User: Which surface of the target does this antibody Fv cover? The target is a YlmC/YmxH family sporulation protein from Eubacteriales.

Target: MRFWELSNKDVINCKNGHRLGCVGDLEIDVCKLCITDFYVPTGGKYCGCLGKKSEYKIPVGAVIRIGVDSILVDIDEKKCLVK

Starting binder: VH: QVQLVQSGGEVKKPGASVKVSCKASGYTSKHYFVSWVRQAPGQGLEWMGWILVDFGVTNYEQKFQGRVTMTTDTSTGTAYMELRSLTSDDTAVYYCAREPASADHYFDPDDSQVWGQGTTVTVSS VL: DIQLTQSPDSLAVSLGERATINCKSSQSLYLESFDVDLLAWYQQKPGQPPKLLIYWGKNRASGVPDRFSGSGSGTDFTLTISSLQAEDVAVYYCQQSDDSGRTFGGGTKVDIK

Here is the predicted structure of the unmutated complex.
């Protein structure tokens, strides 16, 4: 699966049915050559017009399934919110 | 642009089951919920549960646990709600809805909320 | 287990006058990451499905007249119709989407006095 395809899927939290957004970035362990986390931005605007917004840092272990249109996760949103 | 078309009204006896269908027509790529809401005559709206179409994952209101089953057939774009062990208290109009992503951190106006027309279920002796 | 309490149960208002409907939540619905509240307002006319009026506490849905406004935050919310029209006779519901449930308030019937 290409990252572009992954990034077009909606991330949905199964705990509450919230659509969190789309994957915008990845954390990679370069020693093990594996993805460790997904980053899902919380705001619509990250360009230099207003400054940065927060994002969800979602460990890959919290991913339940990756479907055709969506990525199902099981997270505590407050604990995953960074910045 | 997107329409939800529900199956026709039904009359049932106490103890029977009913299965209501809800078919999406038109294009949608962003809304993955079907929510089921009912309304007894002269009463308010009562949320029954939702299903994530892509995964078949469900959340039911506690009142309906054990009596309701929500499913999907992705090949036809149809959602189903089955309610078992009917009583007269289950007489209502049953709606399916594609909820707006109300926890959506950005809003797409082309993916506005859509409701089905409603299915009247009457439970009588 | 979020409960919504609407008041009043019914309301009669003269044409052109202000109608005010309240909704109180048992828990805060505020989502700080986006500075919005996970509360919606719906209008329902007899024999019709509900129609979305307000989402995120304050935002008017597309095509909704600007006489409808949502206000409040946290646990206390208000729907205001600034100048009641004949077509506004309906039942109004608040709905929360903060937890796994999508619970509704009990409804407020609005009639012309």
């Amino acid at each position: 699966m290409r990252f572009w395809e992954l990034s077009n899927k909606d991330v949905i939290n199964c705990k509450n049915g919230h659509r969190l957004g789309c994957v915008g970035d990845l954390e990679i362990d370069v020693c093990k050559l594996c993805i460790t986390d997904f980053y899902v931005p919380t705001g619509g605007k990250y360009c230099g017009c207003l400054g940065k917004k927060s994002e969800y840092k979602i460990p890959v272990g919290a991913v339940i399934r990756i479907g055709v249109d969506s990525i199902l996760v099981d997270i505590d949103e407050k604990k995953c919110l960074v910045k | 642009q997107v329409q939800l078309v529900q199956s026709g009204g039904e009359v049932k006896k106490p103890g029977a089951s009913v299965k209501v269908s809800c078919k999406a027509s038109g294009y949608t790529s962003k809304h993955y919920f079907v929510s089921w809401v009912r309304q007894a005559p002269g009463q308010g709206l009562e949320w029954m549960g939702w299903i994530l179409v892509d995964f078949g994952v469900t959340n039911y209101e506690q009142k309906f646990q054990g009596r309701v089953t929500m499913t999907t057939d992705t090949s036809t774009g149809t959602a189903y709600m089955e309610l078992r062990s009917l009583t007269s208290d289950d007489t209502a109009v049953y709606y399916c809805a594609r909820e707006p992503a109300s926890a959506d951190h950005y809003f797409d106006p082309d993916d506005s909320q859509v409701w089905g027309q409603g299915t009247t279920v009457t439970v009588s002796s | 287990d979020i409960q919504l309490t609407q008041s009043p149960d019914s309301l009669a208002v003269s044409l052109g006058e202000r109608a005010t409907i309240n909704c109180k939540s048992s828990q805060s619905l505020y989502l700080e990451s986006f500075d919005v509240d996970l509360l919606a307002w719906y209008q329902q006319k007899p024999g019709q499905p509900p129609k979305l009026l307000i989402y995120w506490g304050k935002n008017r849905a597309s095509g909704v007249p600007d006489r409808f406004s949502g206000s409040g935050s946290g646990t206390d919310f208000t729907l205001t119709i600034s100048s009641l029209q004949a077509e506004d006779v309906a039942v109004y519901y608040c709905q929360q989407s903060d937890d796994s449930g999508r619970t509704f308030g009990g409804g407020t019937k609005v009639d012309i006095k």

Reply: It covers the target's Asn16 to Leu20 loop, strand residues Asp10 and Ile12, the stretch from Arg65 to Leu72, and an edge around Thr42 and Leu81. Binder residues are marked HC or LC, for heavy or light chain, and unmarked residues are the target's. Numbering runs sequentially along each chain. Every structure and binding outcome here is computed, not measured.

User: Is LC Ser97Tyr with LC Asp99Pro a neutral change for binding?

Reply: No, it is predicted to be highly detrimental. Originally, the LC Ser97 backbone hydrogen-bonds to His18, and LC Asp99 grazes Asn16. The candidate has no reliable pose, so its contacts are unknown. A bulky ring or rigid proline may distort this loop.

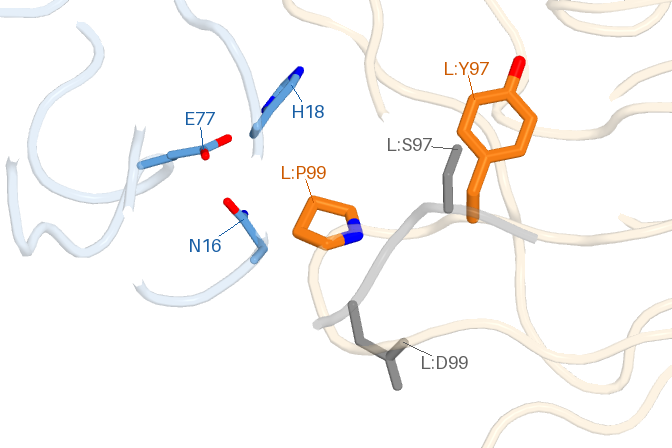
LC Ser97Tyr and LC Asp99Pro near Asn16, His18 and Glu77, with old side chains gray, new ones orange and target residues blue. These views use one predicted model apiece and draw its polar contacts as dashes; the text follows the consensus of the predictions, so the two can differ.

User: What happens to affinity when LC Asp98Tyr is introduced?

Reply: Predicted affinity rises, and this candidate becomes the parent sequence. The aspartate's backbone bonds to His18, whereas the tyrosine only brushes Asn16, His18 and Lys78. Elsewhere, HC Ser102 gains packing against Arg19. These contacts don't clearly explain the gain.

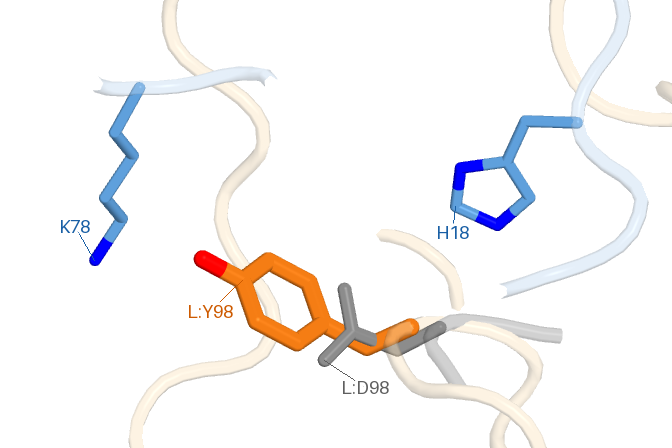
LC Asp98Tyr beside His18 and Lys78.

User: Does HC Ser102Pro weaken the interaction?

Reply: Yes, the modelled interaction weakens, so the serine stays. It hydrogen-bonds to the backbones of Gly17 and Arg19, while proline merely rests against His18. Proline lacks both a hydroxyl and a backbone NH, which probably matters here. A new salt bridge from HC Asp104 to Arg19 doesn't compensate.

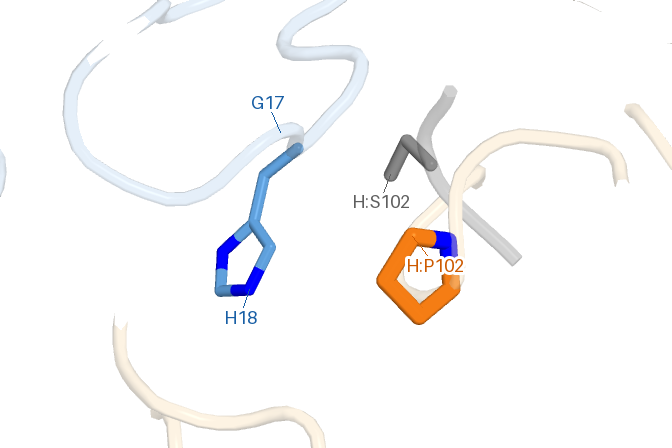
HC Ser102Pro near Gly17 and His18, with the old binder laid onto the new pose.

User: Imagine the parent sequence with only HC Ala103Thr and HC Asp104Ser changed. How does affinity compare?

Reply: Expected affinity is comparable, and neither is kept. The old residues have no stable target contact, and the new ones only skim Arg19, with the threonine also near His18. HC Ser102 loses its packing on Arg19.

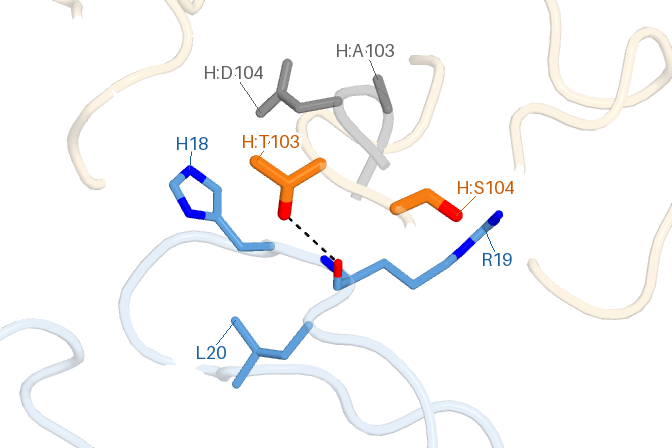
HC Ala103Thr and HC Asp104Ser near His18, Arg19 and Leu20, with the old binder laid onto the new pose.

User: Is HC Asp104Ser together with LC Ser33Gly neutral?

Reply: No, the pair is predicted to be beneficial, and both enter the parent sequence. HC Ser104 again just grazes Arg19. LC Gly33 gives up the serine's hydrogen bond to Tyr56 and its packing, but keeps the backbone bond to Thr42 and adds one to Gly43. LC Glu32 now packs against Leu81. Glycine may let the backbone settle closer, though neither substitution is tested alone.

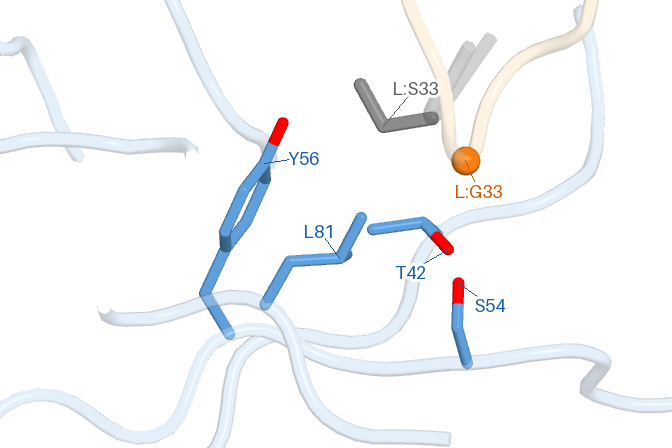
LC Ser33Gly among Thr42, Ser54, Tyr56 and Leu81.

User: What do HC His105Pro and LC Asp35Glu do to affinity?

Reply: Computed affinity holds steady, and the parent sequence stands. The histidine hydrogen-bonds to His18 and Arg19 and packs along to Leu20, while proline retains only packing on His18. A new bond from HC Ser104 to the Arg19 backbone may offset that loss. LC Glu35 just reaches Lys53, where the aspartate has no lasting contact.

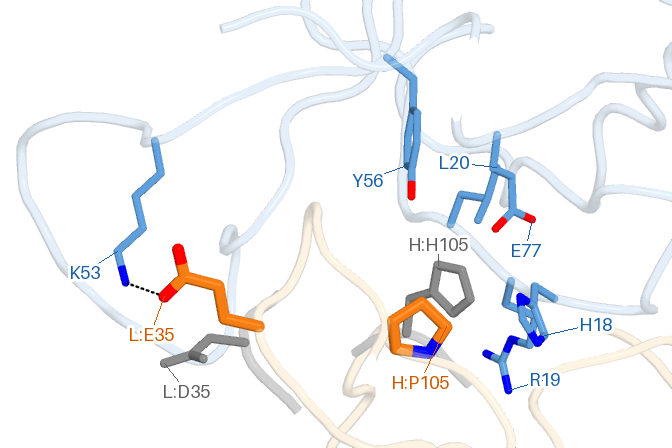
HC His105Pro and LC Asp35Glu with His18, Arg19, Leu20 and Lys53.

User: Does HC Asp54Glu loosen the interaction?

Reply: No, the predicted interaction is essentially unaffected, so it isn't adopted here. The longer glutamate packs against Gly67 and Asp69 and hydrogen-bonds to the backbone from Val68 to Ser70 and to the Ser70 side chain. Like the aspartate, however, it sits near negatively charged Asp69, which may limit the benefit.

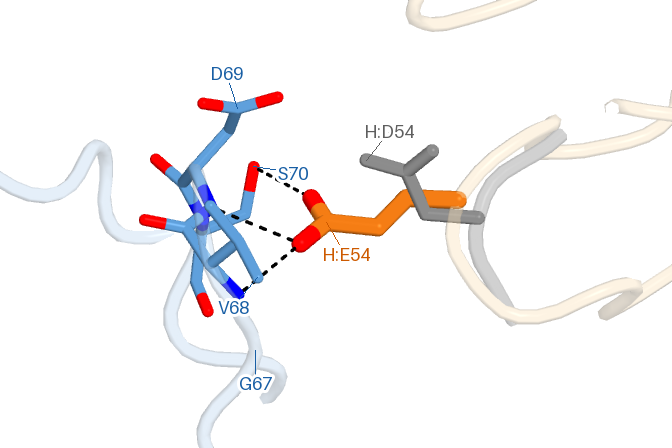
HC Asp54Glu beside Gly67, Val68, Asp69 and Ser70.

User: How would a candidate differing only by HC Lys30Arg compare?

Reply: Its modelled affinity is roughly unchanged, and lysine stays. The lysine has no steady contact here, whereas arginine forms a salt bridge with Asp10 and bonds to the Asn8 backbone. Competition from water may make these polar contacts worth little.

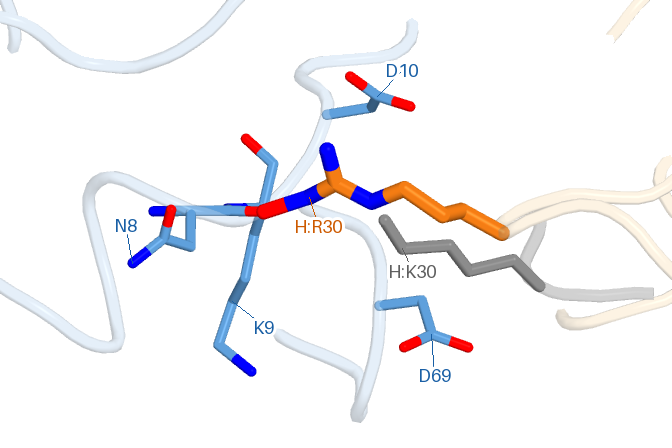
HC Lys30Arg near Asn8, Lys9, Asp10 and Asp69.

User: Are HC His31Ser and HC Ala103Thr neutral as a pair?

Reply: No, they are predicted to be detrimental and are dropped. HC Ser31 gains a backbone hydrogen bond to Arg19, where histidine has no persistent contact. HC Thr103 grazes only His18, while alanine also brushes Gly17 and Arg19. Such small shifts leave the decline unexplained.

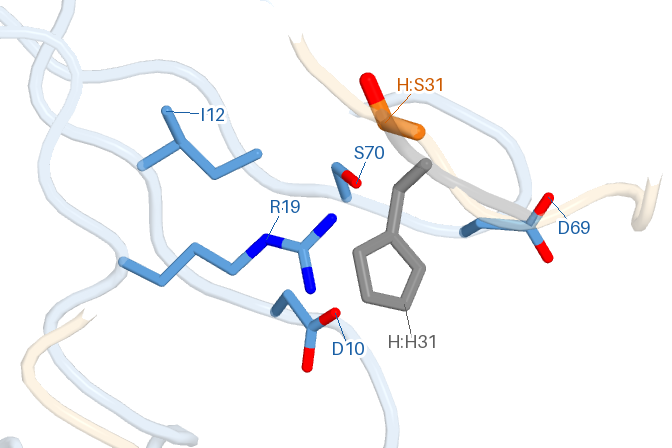
HC His31Ser with Asp10, Ile12, Arg19, Asp69 and Ser70.

User: What happens to affinity with HC Tyr106Leu?

Reply: Predicted affinity stays level, and tyrosine remains. Leucine loses the hydrogen bond to Asp10 and the packing on Leu20 and Gly21, but still lies against Arg19 and bonds to it backbone to backbone. The aromatic ring therefore seems dispensable.

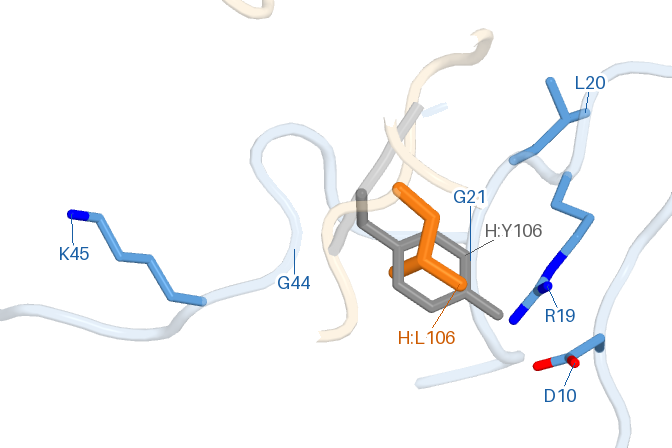
HC Tyr106Leu near Asp10, Arg19, Leu20 and Gly21.

User: Do HC Asp111Gln and LC Ser100Asp weaken binding?

Reply: Yes, predicted binding weakens, and neither carries forward. The salt bridge from HC Asp111 to Arg19 becomes a hydrogen bond from uncharged glutamine. LC position 100 only skims Lys15 and Asn16 either way. The lost charge pairing is the likelier cause, though it isn't isolated.

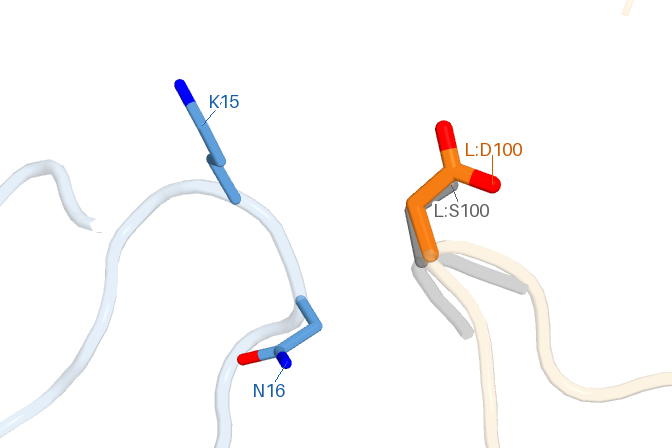
LC Ser100Asp beside Lys15 and Asn16.

User: Suppose the parent sequence takes HC Phe33Leu and HC Asp54Glu. How does affinity compare?

Reply: Expected affinity is higher, making this the new parent sequence. Leucine packs against Gly17, which phenylalanine only grazes, and glutamate again bonds along Val68 to Ser70. LC Glu32 also gains packing on Lys83. Since HC Asp54Glu alone is neutral, the gain points to leucine, by itself or with the glutamate. Its smaller side chain may fit better against the backbone that glycine leaves exposed.

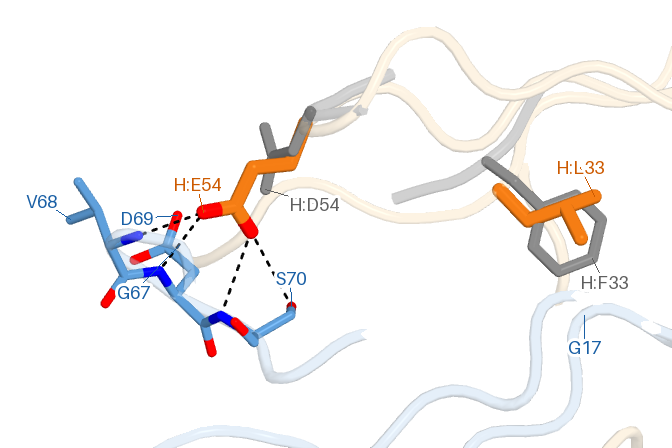
HC Phe33Leu and HC Asp54Glu with Gly17 and Gly67 to Ser70.

User: Is combining HC Lys30Arg with HC Val57Thr neutral?

Reply: Yes, it is neutral in the predictions, and neither is retained. In this parent sequence, lysine already pairs with Asp10. Arginine keeps that salt bridge and adds contacts with Asn8 and Asp69. HC position 57 stays peripheral, with valine brushing Leu72 and threonine also brushing Cys14.

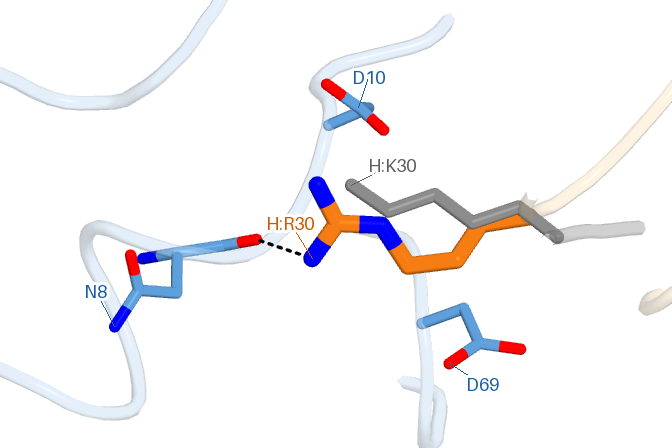
HC Lys30Arg near Asn8, Asp10 and Asp69.

User: What becomes of affinity with HC Lys30Arg and LC Asp35Glu?

Reply: Computed affinity holds steady, leaving the parent sequence unchanged. Both substitutions conserve charge: either basic residue pairs with Asp10, and neither acid has a stable target contact. LC Glu32 loses its packing on Lys83 and LC Tyr98 a hydrogen bond to Lys78, without evident cost.

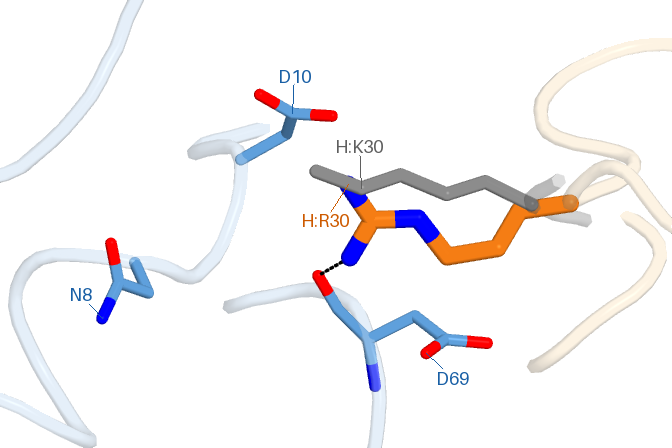
HC Lys30Arg with Asn8, Asp10 and Asp69.

User: Do HC Glu54Asn and LC Arg102Ser weaken the interaction?

Reply: Yes, the predicted interaction weakens sharply, and both are rejected. Asparagine loses the glutamate's bonds along Val68 to Ser70 and merely grazes Arg65. Serine loses the arginine's bond to the Asn16 backbone. HC Phe55 also slips off Gly67, and LC Glu32 off Leu81. Both replacements may be too short, but their effects can't be separated.

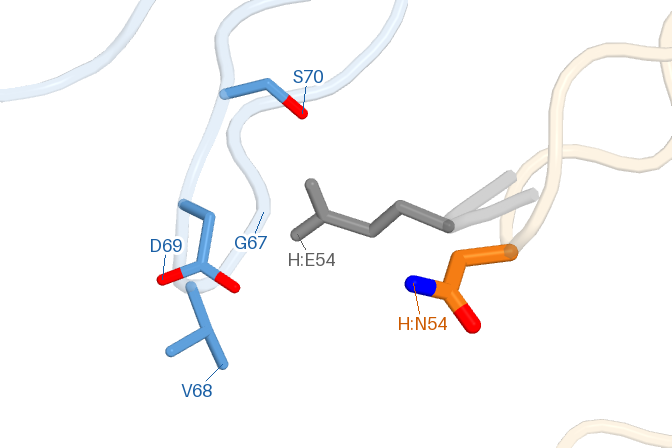
HC Glu54Asn beside Gly67, Val68, Asp69 and Ser70.

User: Which design is best overall, and what does this target want from a binder?

Reply: The best carries HC Phe33Leu, HC Asp54Glu, HC Asp104Ser, LC Ser33Gly and LC Asp98Tyr. It is predicted to bind far better than the starting design, with a confidently modelled interface.

Final binder: VH: QVQLVQSGGEVKKPGASVKVSCKASGYTSKHYLVSWVRQAPGQGLEWMGWILVEFGVTNYEQKFQGRVTMTTDTSTGTAYMELRSLTSDDTAVYYCAREPASASHYFDPDDSQVWGQGTTVTVSS VL: DIQLTQSPDSLAVSLGERATINCKSSQSLYLEGFDVDLLAWYQQKPGQPPKLLIYWGKNRASGVPDRFSGSGSGTDFTLTISSLQAEDVAVYYCQQSYDSGRTFGGGTKVDIK

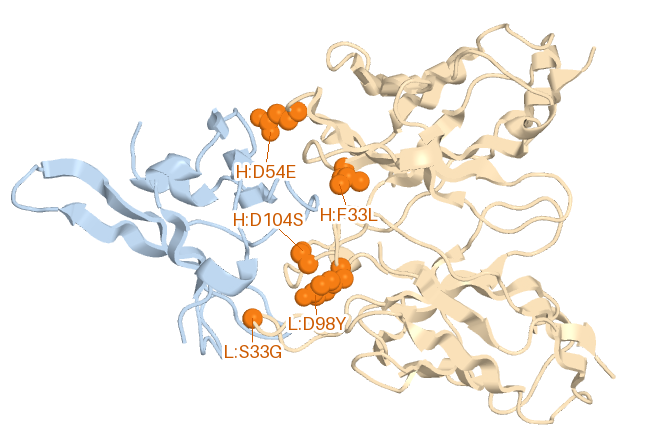
The whole final complex, with the target pale blue, the binder pale orange and side chains that differ from the start as orange spheres.

The predictions favor a close fit around the target's Asn16 to Arg19 loop. HC Leu33 and HC Trp50 cover Gly17, LC Arg102 reaches the Asn16 backbone, and the backbones of LC Ser97 and LC Tyr98 bond to His18. Arg19 takes an acidic partner at HC 111 and packing from HC Tyr32, HC Ser104 and HC Tyr106, where leucine also serves.

Nearby, hydrophobic HC Leu52 and HC Phe55 cover Ile12 and Leu72, HC Glu54 bonds along Val68 to Ser70, and either lysine or arginine at HC 30 pairs with Asp10. At the edge, small LC Gly33 and aromatic LC Phe34 meet Thr42, while LC Glu32 pairs with Lys83.

The predictions disfavor proline at HC 102 and the paired substitutions at LC 97 and 99, at HC 31 and 103, at HC 111 and LC 100, and at HC 54 and LC 102. Extra polar contacts alone, as at HC 30 or HC 54, bring no clear predicted gain.